# Side-chain recognition at the surface of an Appr-1-p processing domain

The target is the Appr-1-p processing domain protein of Pseudothermotoga lettingae.

Target sequence: MILRTFRYEDVSVEIVEDDITRQETDIIVNAANSYLRHGGGVAGAIVKAGGEEIQKESDEYIEKYGSVPVSGVAVTGAGKLRARYIFHAVGPVWGEGNEHVKLYNTVKNVLLKANELREKSISIPAISSGTFGFPKKTARRFS

Starting minibinder: RRRFRLPGLTANAFLVIRSSSSSSRPRPRAAPLVRALDRFPARAEAGEDEDGEEDDIAGAILAVAAGSSDFSFRVRR

Predicted starting complex, target first:
Amino acid sequence: MILRTFRYEDVSVEIVEDDITRQETDIIVNAANSYLRHGGGVAGAIVKAGGEEIQKESDEYIEKYGSVPVSGVAVTGAGKLRARYIFHAVGPVWGEGNEHVKLYNTVKNVLLKANELREKSISIPAISSGTFGFPKKTARRFS
Amino acid sequence: RRRFRLPGLTANAFLVIRSSSSSSRPRPRAAPLVRALDRFPARAEAGEDEDGEEDDIAGAILAVAAGSSDFSFRVRR
């Protein structure tokens, strides 16, 4: 179900409430941890629906390149999912400092990678650790 | 409290971003998906926030990515 639609130039952005693992966009983004160990949440659902080859390719990535830093993106195939790729994006953990910049950079890196691969559509879930646990040192400074 | 609000946003909500510009135009195809985000530079925080605007595309992107139905940049850092 589409909740909201925004348009800018030739780009549309929809906010959708549905099952991200069933989307047919070229890319489905995974809310990953730095070790690409897909145990629960969106990551667990992606491996459950797409098959263990997603986890296997993730393990091979880690073996070759090491852990994925915050704001980093690792790319695997999508297994049985209808996307071409899964982008495993590592978002910030609230409370670590600079969460807003790190979140912005994570999303930017995801979109840059999609454009590098010349893909035209992408589904992006919540990719930070949520909004829990942030310290009160006015940490934040917002807007 | 003035902030970008997305009533009804749940943990199952996600973004679908699509571009149609790359197929038939010979001109630049540079980073069309990124442009939607670039409309929300860090300087957006410097302005007065009245209420969430529906054309705040970058705000919408970041709110969903943060998993927050009430995304506020009021956090001090």

All structures and binding effects described here are computed, and none has been measured.

## The binder's strand and C-terminal loop

The first trial is L15I/F73W, whose predicted binding resembles that of the starting design. Binder I15 keeps the backbone hydrogen bond to target I124, while its side chain shifts from that residue to target V13 and I15. Binder W73 only grazes target H100, against which the phenylalanine rests. The starting design remains the template, the best design so far, which changes only when a variant improves on it.

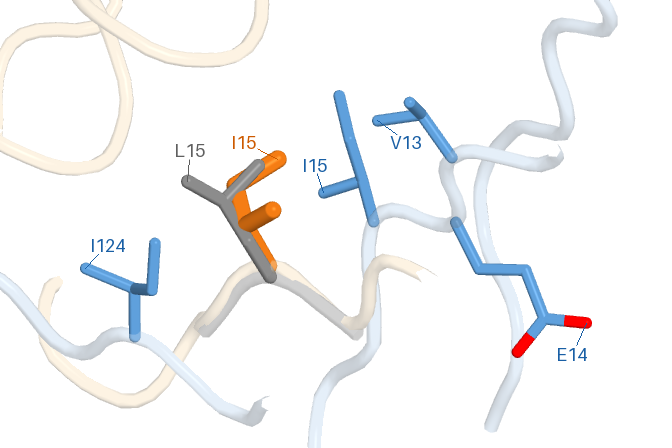
L15I with target V13, E14, I15 and I124, showing the old side chain in gray, the new one in orange and the target's residues in blue. Only one of the repeated predictions is pictured each time, with dashes for its possible hydrogen bonds; the discussion ignores those that don't recur across predictions.

In this model, F14L/R76P appears to leave the binder no better or worse at binding. The smaller L14 gives up target D18, D19 and S123 but retains V16, I20 and Q23, suggesting that an aromatic ring is dispensable here. Binder P76 merely brushes target V101.

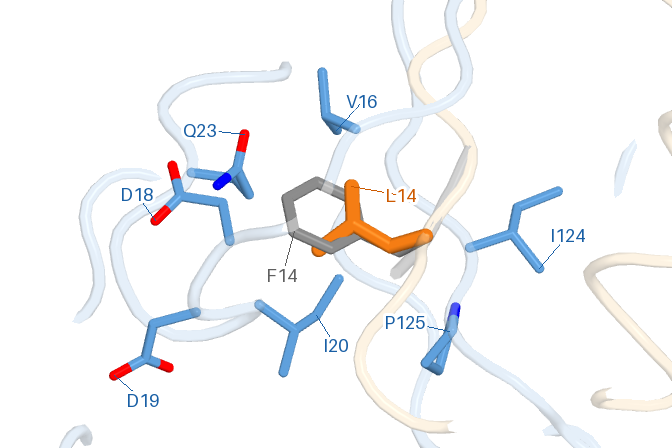
F14L near target V16, D18, D19, I20 and Q23.

The R39Y/S68G/R74W variant is expected to bind on par with the template. Binder Y39 lies against target Y8, as the arginine does. Positions 68 and 74 have no lasting contact before or after, so the large tryptophan finds no partner.

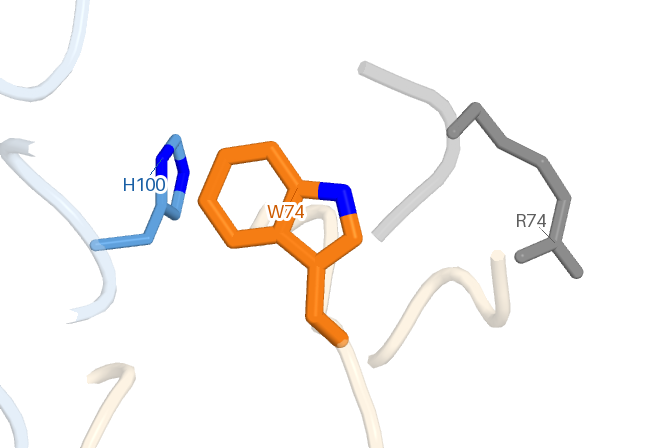
R74W near target H100, with the old binder laid onto the new pose.

## The strand and the loop that follows

Against the template, V16M/A30F likely wins on predicted binding. Binder M16 keeps its backbone bond to target E14 and trades contact with target V16 for Q23 and T25. In the loop, where A30 has no steady partner, F30 settles among target L111, A114, N115, K120, S121 and I122, with a backbone hydrogen bond to N115. Neighboring binder residues P28 and R29 also engage N115, while L33 leaves it. The ring plausibly anchors the loop on a largely nonpolar patch, although this trial cannot separate the two replacements. Both enter the template.

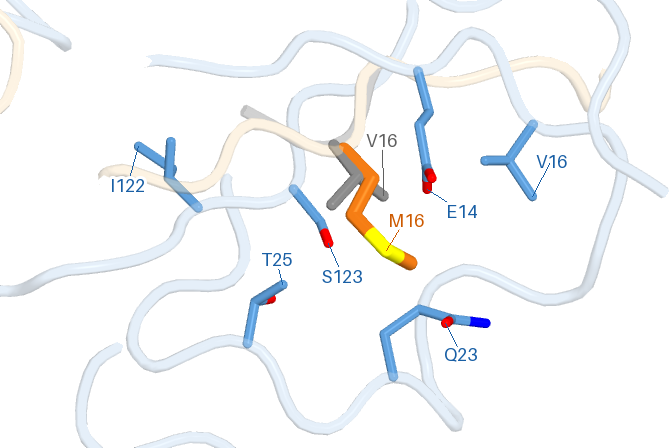
V16M near target E14, V16, Q23 and T25.

On this prediction, F14A/I17A/L33P would make binding much weaker. The variant has no reliable pose, so only the template's contacts can be read: F14 covers the patch around target I20, I17 meets target V13 and I122, and L33 meets target V11 and V13. Alanines remove nonpolar surface from the strand, and proline may distort the first helix. Any of these could contribute, and none is kept.

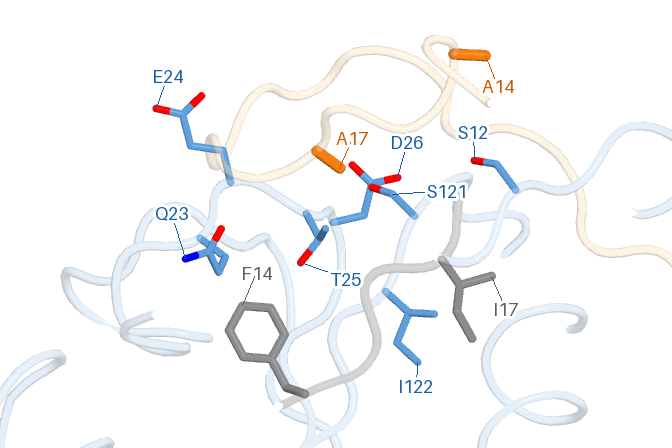
F14A and I17A near target S12, Q23, S121 and I122, with the variant laid onto the earlier design's pose.

The next trial, M16V/P26S, gives modelled binding much like the template's. The restored valine returns from target Q23 and T25 to target V16, and binder S26 loses only the proline's faint contact with target R118. Since methionine appears dispensable, F30 is the likelier source of the earlier gain.

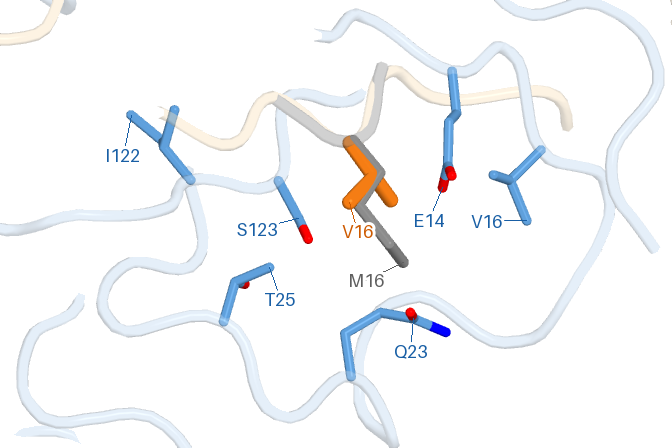
M16V near target E14, V16, Q23 and T25.

## The strand and the N-terminal loop

L6I/R18H appears, in the model, to leave binding unchanged. Binder I6 meets target I15 just as leucine does. Binder H18 loses the salt bridge to target E14, touches target S121 and preserves the backbone bond to target S12. The strand pairing may matter more than this particular charge.

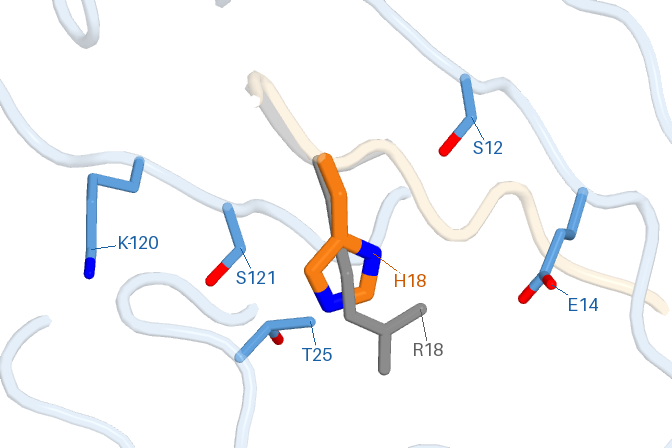
R18H near target S12, E14 and S121.

A13S/D51I is expected to bind about as well as the template. Binder S13, like the alanine, only skims target V16, E17 and A126, and position 51 stays clear of the target. A new backbone hydrogen bond between binder N12 and target D18 brings no evident benefit.

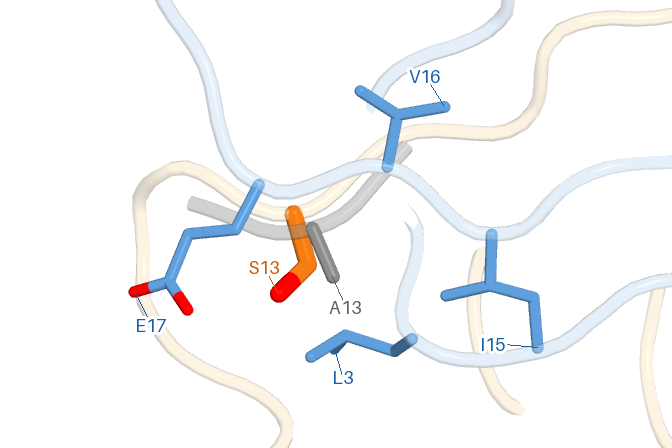
A13S near target L3, I15, V16 and E17.

Against the template, F14T/R27K likely ties on computed binding. Binder T14 keeps the backbone bond to target V16, but of the ring's side-chain partners it retains only I20. Position 27 has no steady contact with either basic residue. Even a small, partly polar side chain thus seems sufficient at 14.

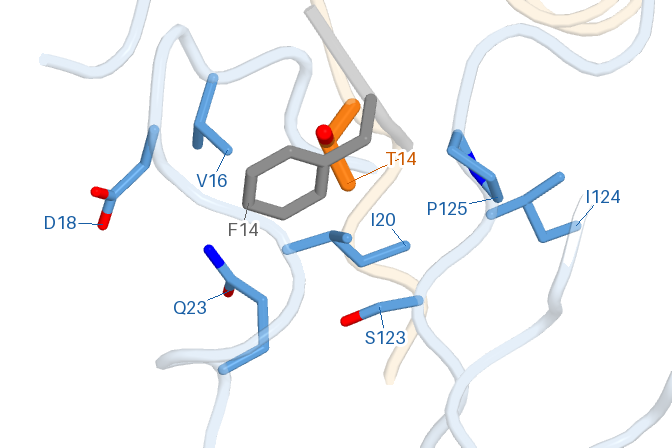
F14T near target V16, D18, I20 and Q23.

On this prediction, T10N/D56M would make binding no different. Asparagine, like threonine, can donate a hydrogen bond, and binder N10 preserves the one to target E17. In the second helix, M56 makes only glancing contact with target R4 and F6, whereas the aspartate rests against F6.

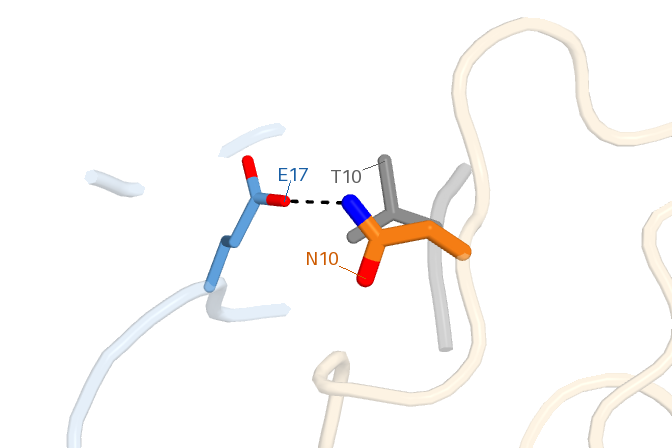
T10N beside target E17.

Computed binding by the F14T/R29S/E54V variant resembles that of the template. Binder T14 again holds target I20. Binder S29 loses the backbone bond to target N115 and the contact with K120, while V54 gives up the hydrogen bond to target Y8. These polar contacts may be expendable, or offset by a new salt bridge from binder R25 to target E9.

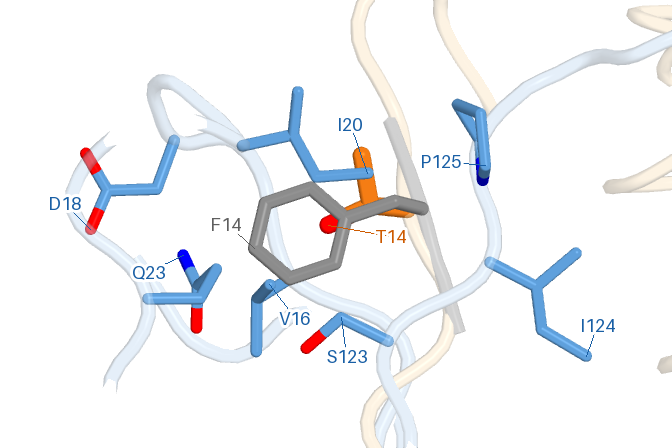
F14T near target V16, I20, Q23 and S123.

In this model, A13L/M16V seems neither to help nor to harm binding. The longer L13 reaches target I15 and E17, but binder L6 and T10 lose their hold on those same residues, so one set of contacts may simply displace another. Valine at 16 again returns to target V16.

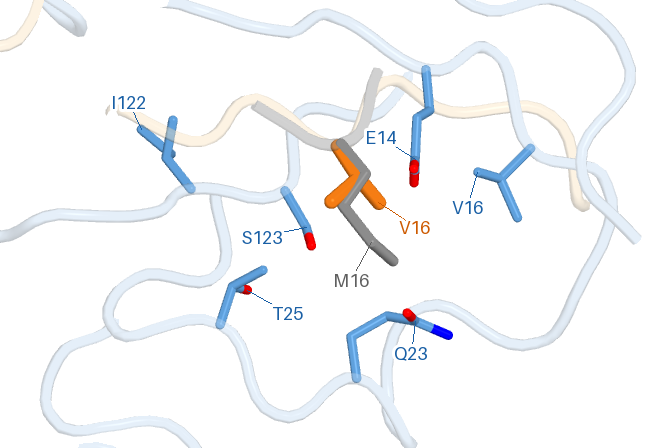
M16V near target E14, V16, Q23 and T25.

## The central loop and the helices

The F30N/D56A variant is predicted to bind more weakly than the template. Binder N30 hydrogen-bonds to target N115 and touches L111, but abandons A114, K120, S121 and I122. Binder A56 scarcely reaches target F6. Because a similar loosening at 56 is tolerated with methionine, losing the ring is the more probable cause: a small amide covers this patch poorly. The template keeps F30 and D56.

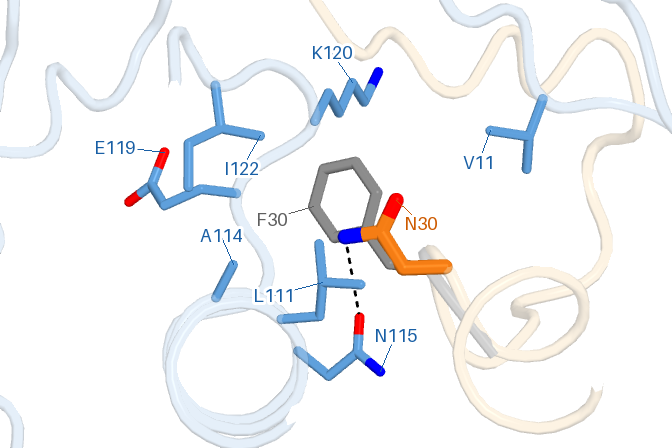
F30N near target L111, A114, N115, K120 and I122.

A13S/P28D/V34A likely draws level with the template on modelled binding. Serine at 13 again comes with the bond from binder N12 to target D18. Binder D28 loosens its contact with target N115, and A34 withdraws from target K108, L111 and L112. The contacts do not clearly explain why these losses cost so little.

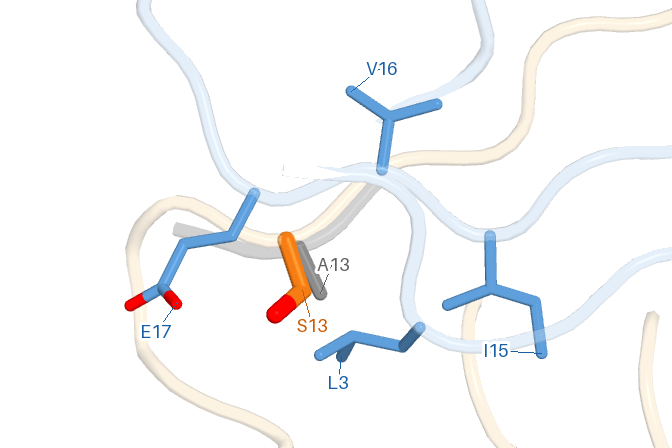
A13S near target L3, I15, V16 and E17.

F4Y/L37A would, on this prediction, make binding weaker. Binder position 4 only grazes target F6 with either ring, and A37 still touches target Y104, as L37 does. Alanine may leave the helix less snugly seated, but the contacts do not settle the cause. Neither replacement is kept.

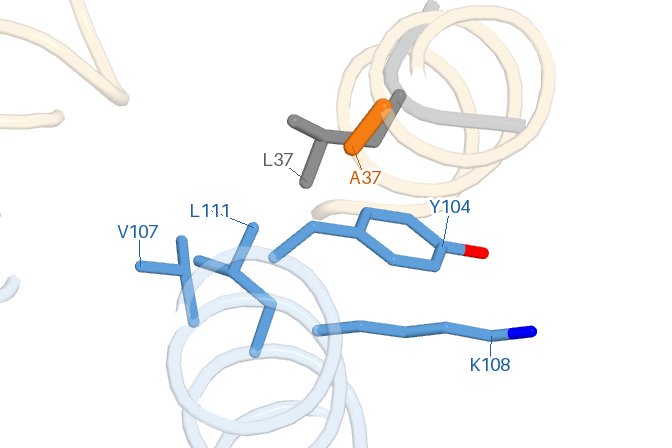
L37A near target Y104, V107, K108 and L111.

## The strand and the binder's two ends

In the M16R/P41R/S72E trial, predicted binding surpasses that of the template. Binder R16 keeps the backbone bond to target E14 and adds a salt bridge to it, along with a hydrogen bond to target Q23. Arginine suits this spot, since its long stem can lie along target V16 and T25 while its charged tip meets polar partners. Binder R41 extends the proline's contact with target Y104 to V101. Binder E72, where serine has no steady partner, hydrogen-bonds through its backbone to target H100, as does nearby R74. The credit cannot be divided, and all three replacements enter the template.

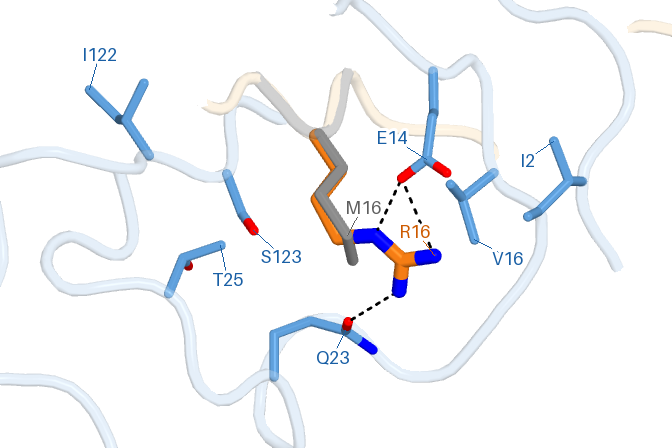
M16R near target E14, V16, Q23 and T25.

In this model, L6F/A13S appears to leave the binder better at binding the target. Binder F6 keeps the leucine's contact with target I15 and also reaches the target's own F6. Binder S13 still touches the target only lightly, binder N12 pairs with target D18, and binder F71 loses target H100 and L103. Earlier variants with A13S only tie, which points toward the new aromatic contact, though the template has since changed and the two replacements may cooperate. Both are kept.

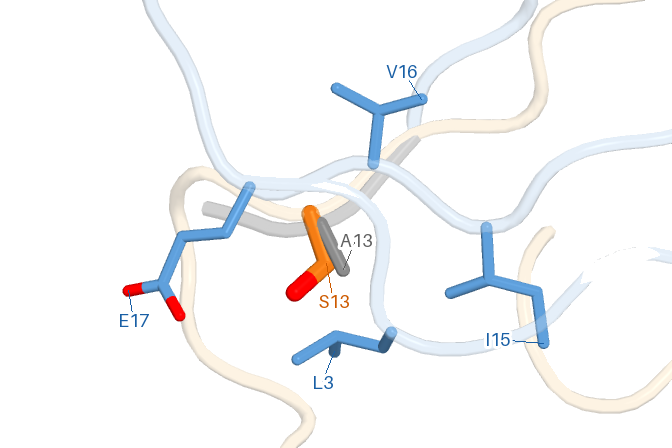
A13S near target L3, I15, V16 and E17.

## The assembled interface

This last variant is the best overall. It carries L6F/A13S/V16R/A30F/P41R/S72E relative to the starting design, has a confidently modelled interface, and is predicted to bind far better.

Final sequence: RRRFRFPGLTANSFLRIRSSSSSSRPRPRFAPLVRALDRFRARAEAGEDEDGEEDDIAGAILAVAAGSSDFEFRVRR

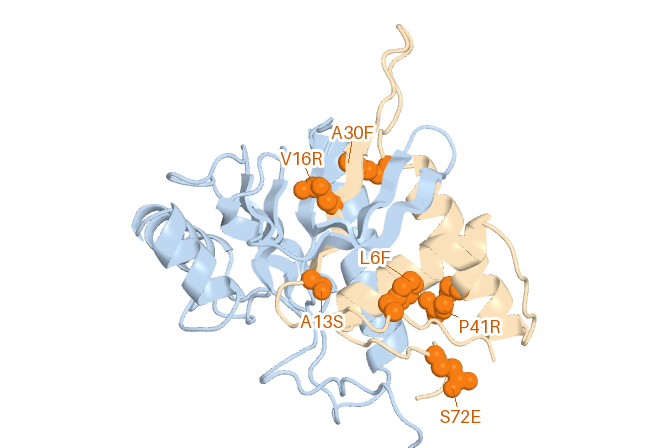
The final complex, with the target in pale blue, the binder in pale orange and the side chains that differ from the start as orange spheres.

The predictions favor a binder strand, residues 14 to 19, that pairs by backbone hydrogen bonds with target S12, E14 and V16 on one side and K120, I122 and I124 on the other. Branched nonpolar side chains suit binder positions 15 and 17, while 14 accepts phenylalanine, leucine or threonine against target I20. Arginine at 16 complements target E14 and Q23.

Beyond the strand, the models favor phenylalanine at binder 30, between target L111 and I122, and probably another at 6, against target F6 and I15. Binder L37, R41 and the segment from 72 to 74 cover the target helix bearing H100, V101 and Y104, and a hydrogen-bond donor at 10 serves target E17.

The predictions argue against a small polar residue at binder 30, against alanines at 14 and 17 combined with proline at 33, and, with less certainty about the cause, against alanine at 37. Nonpolar bulk at positions that miss the target, such as 51, offers no predicted gain.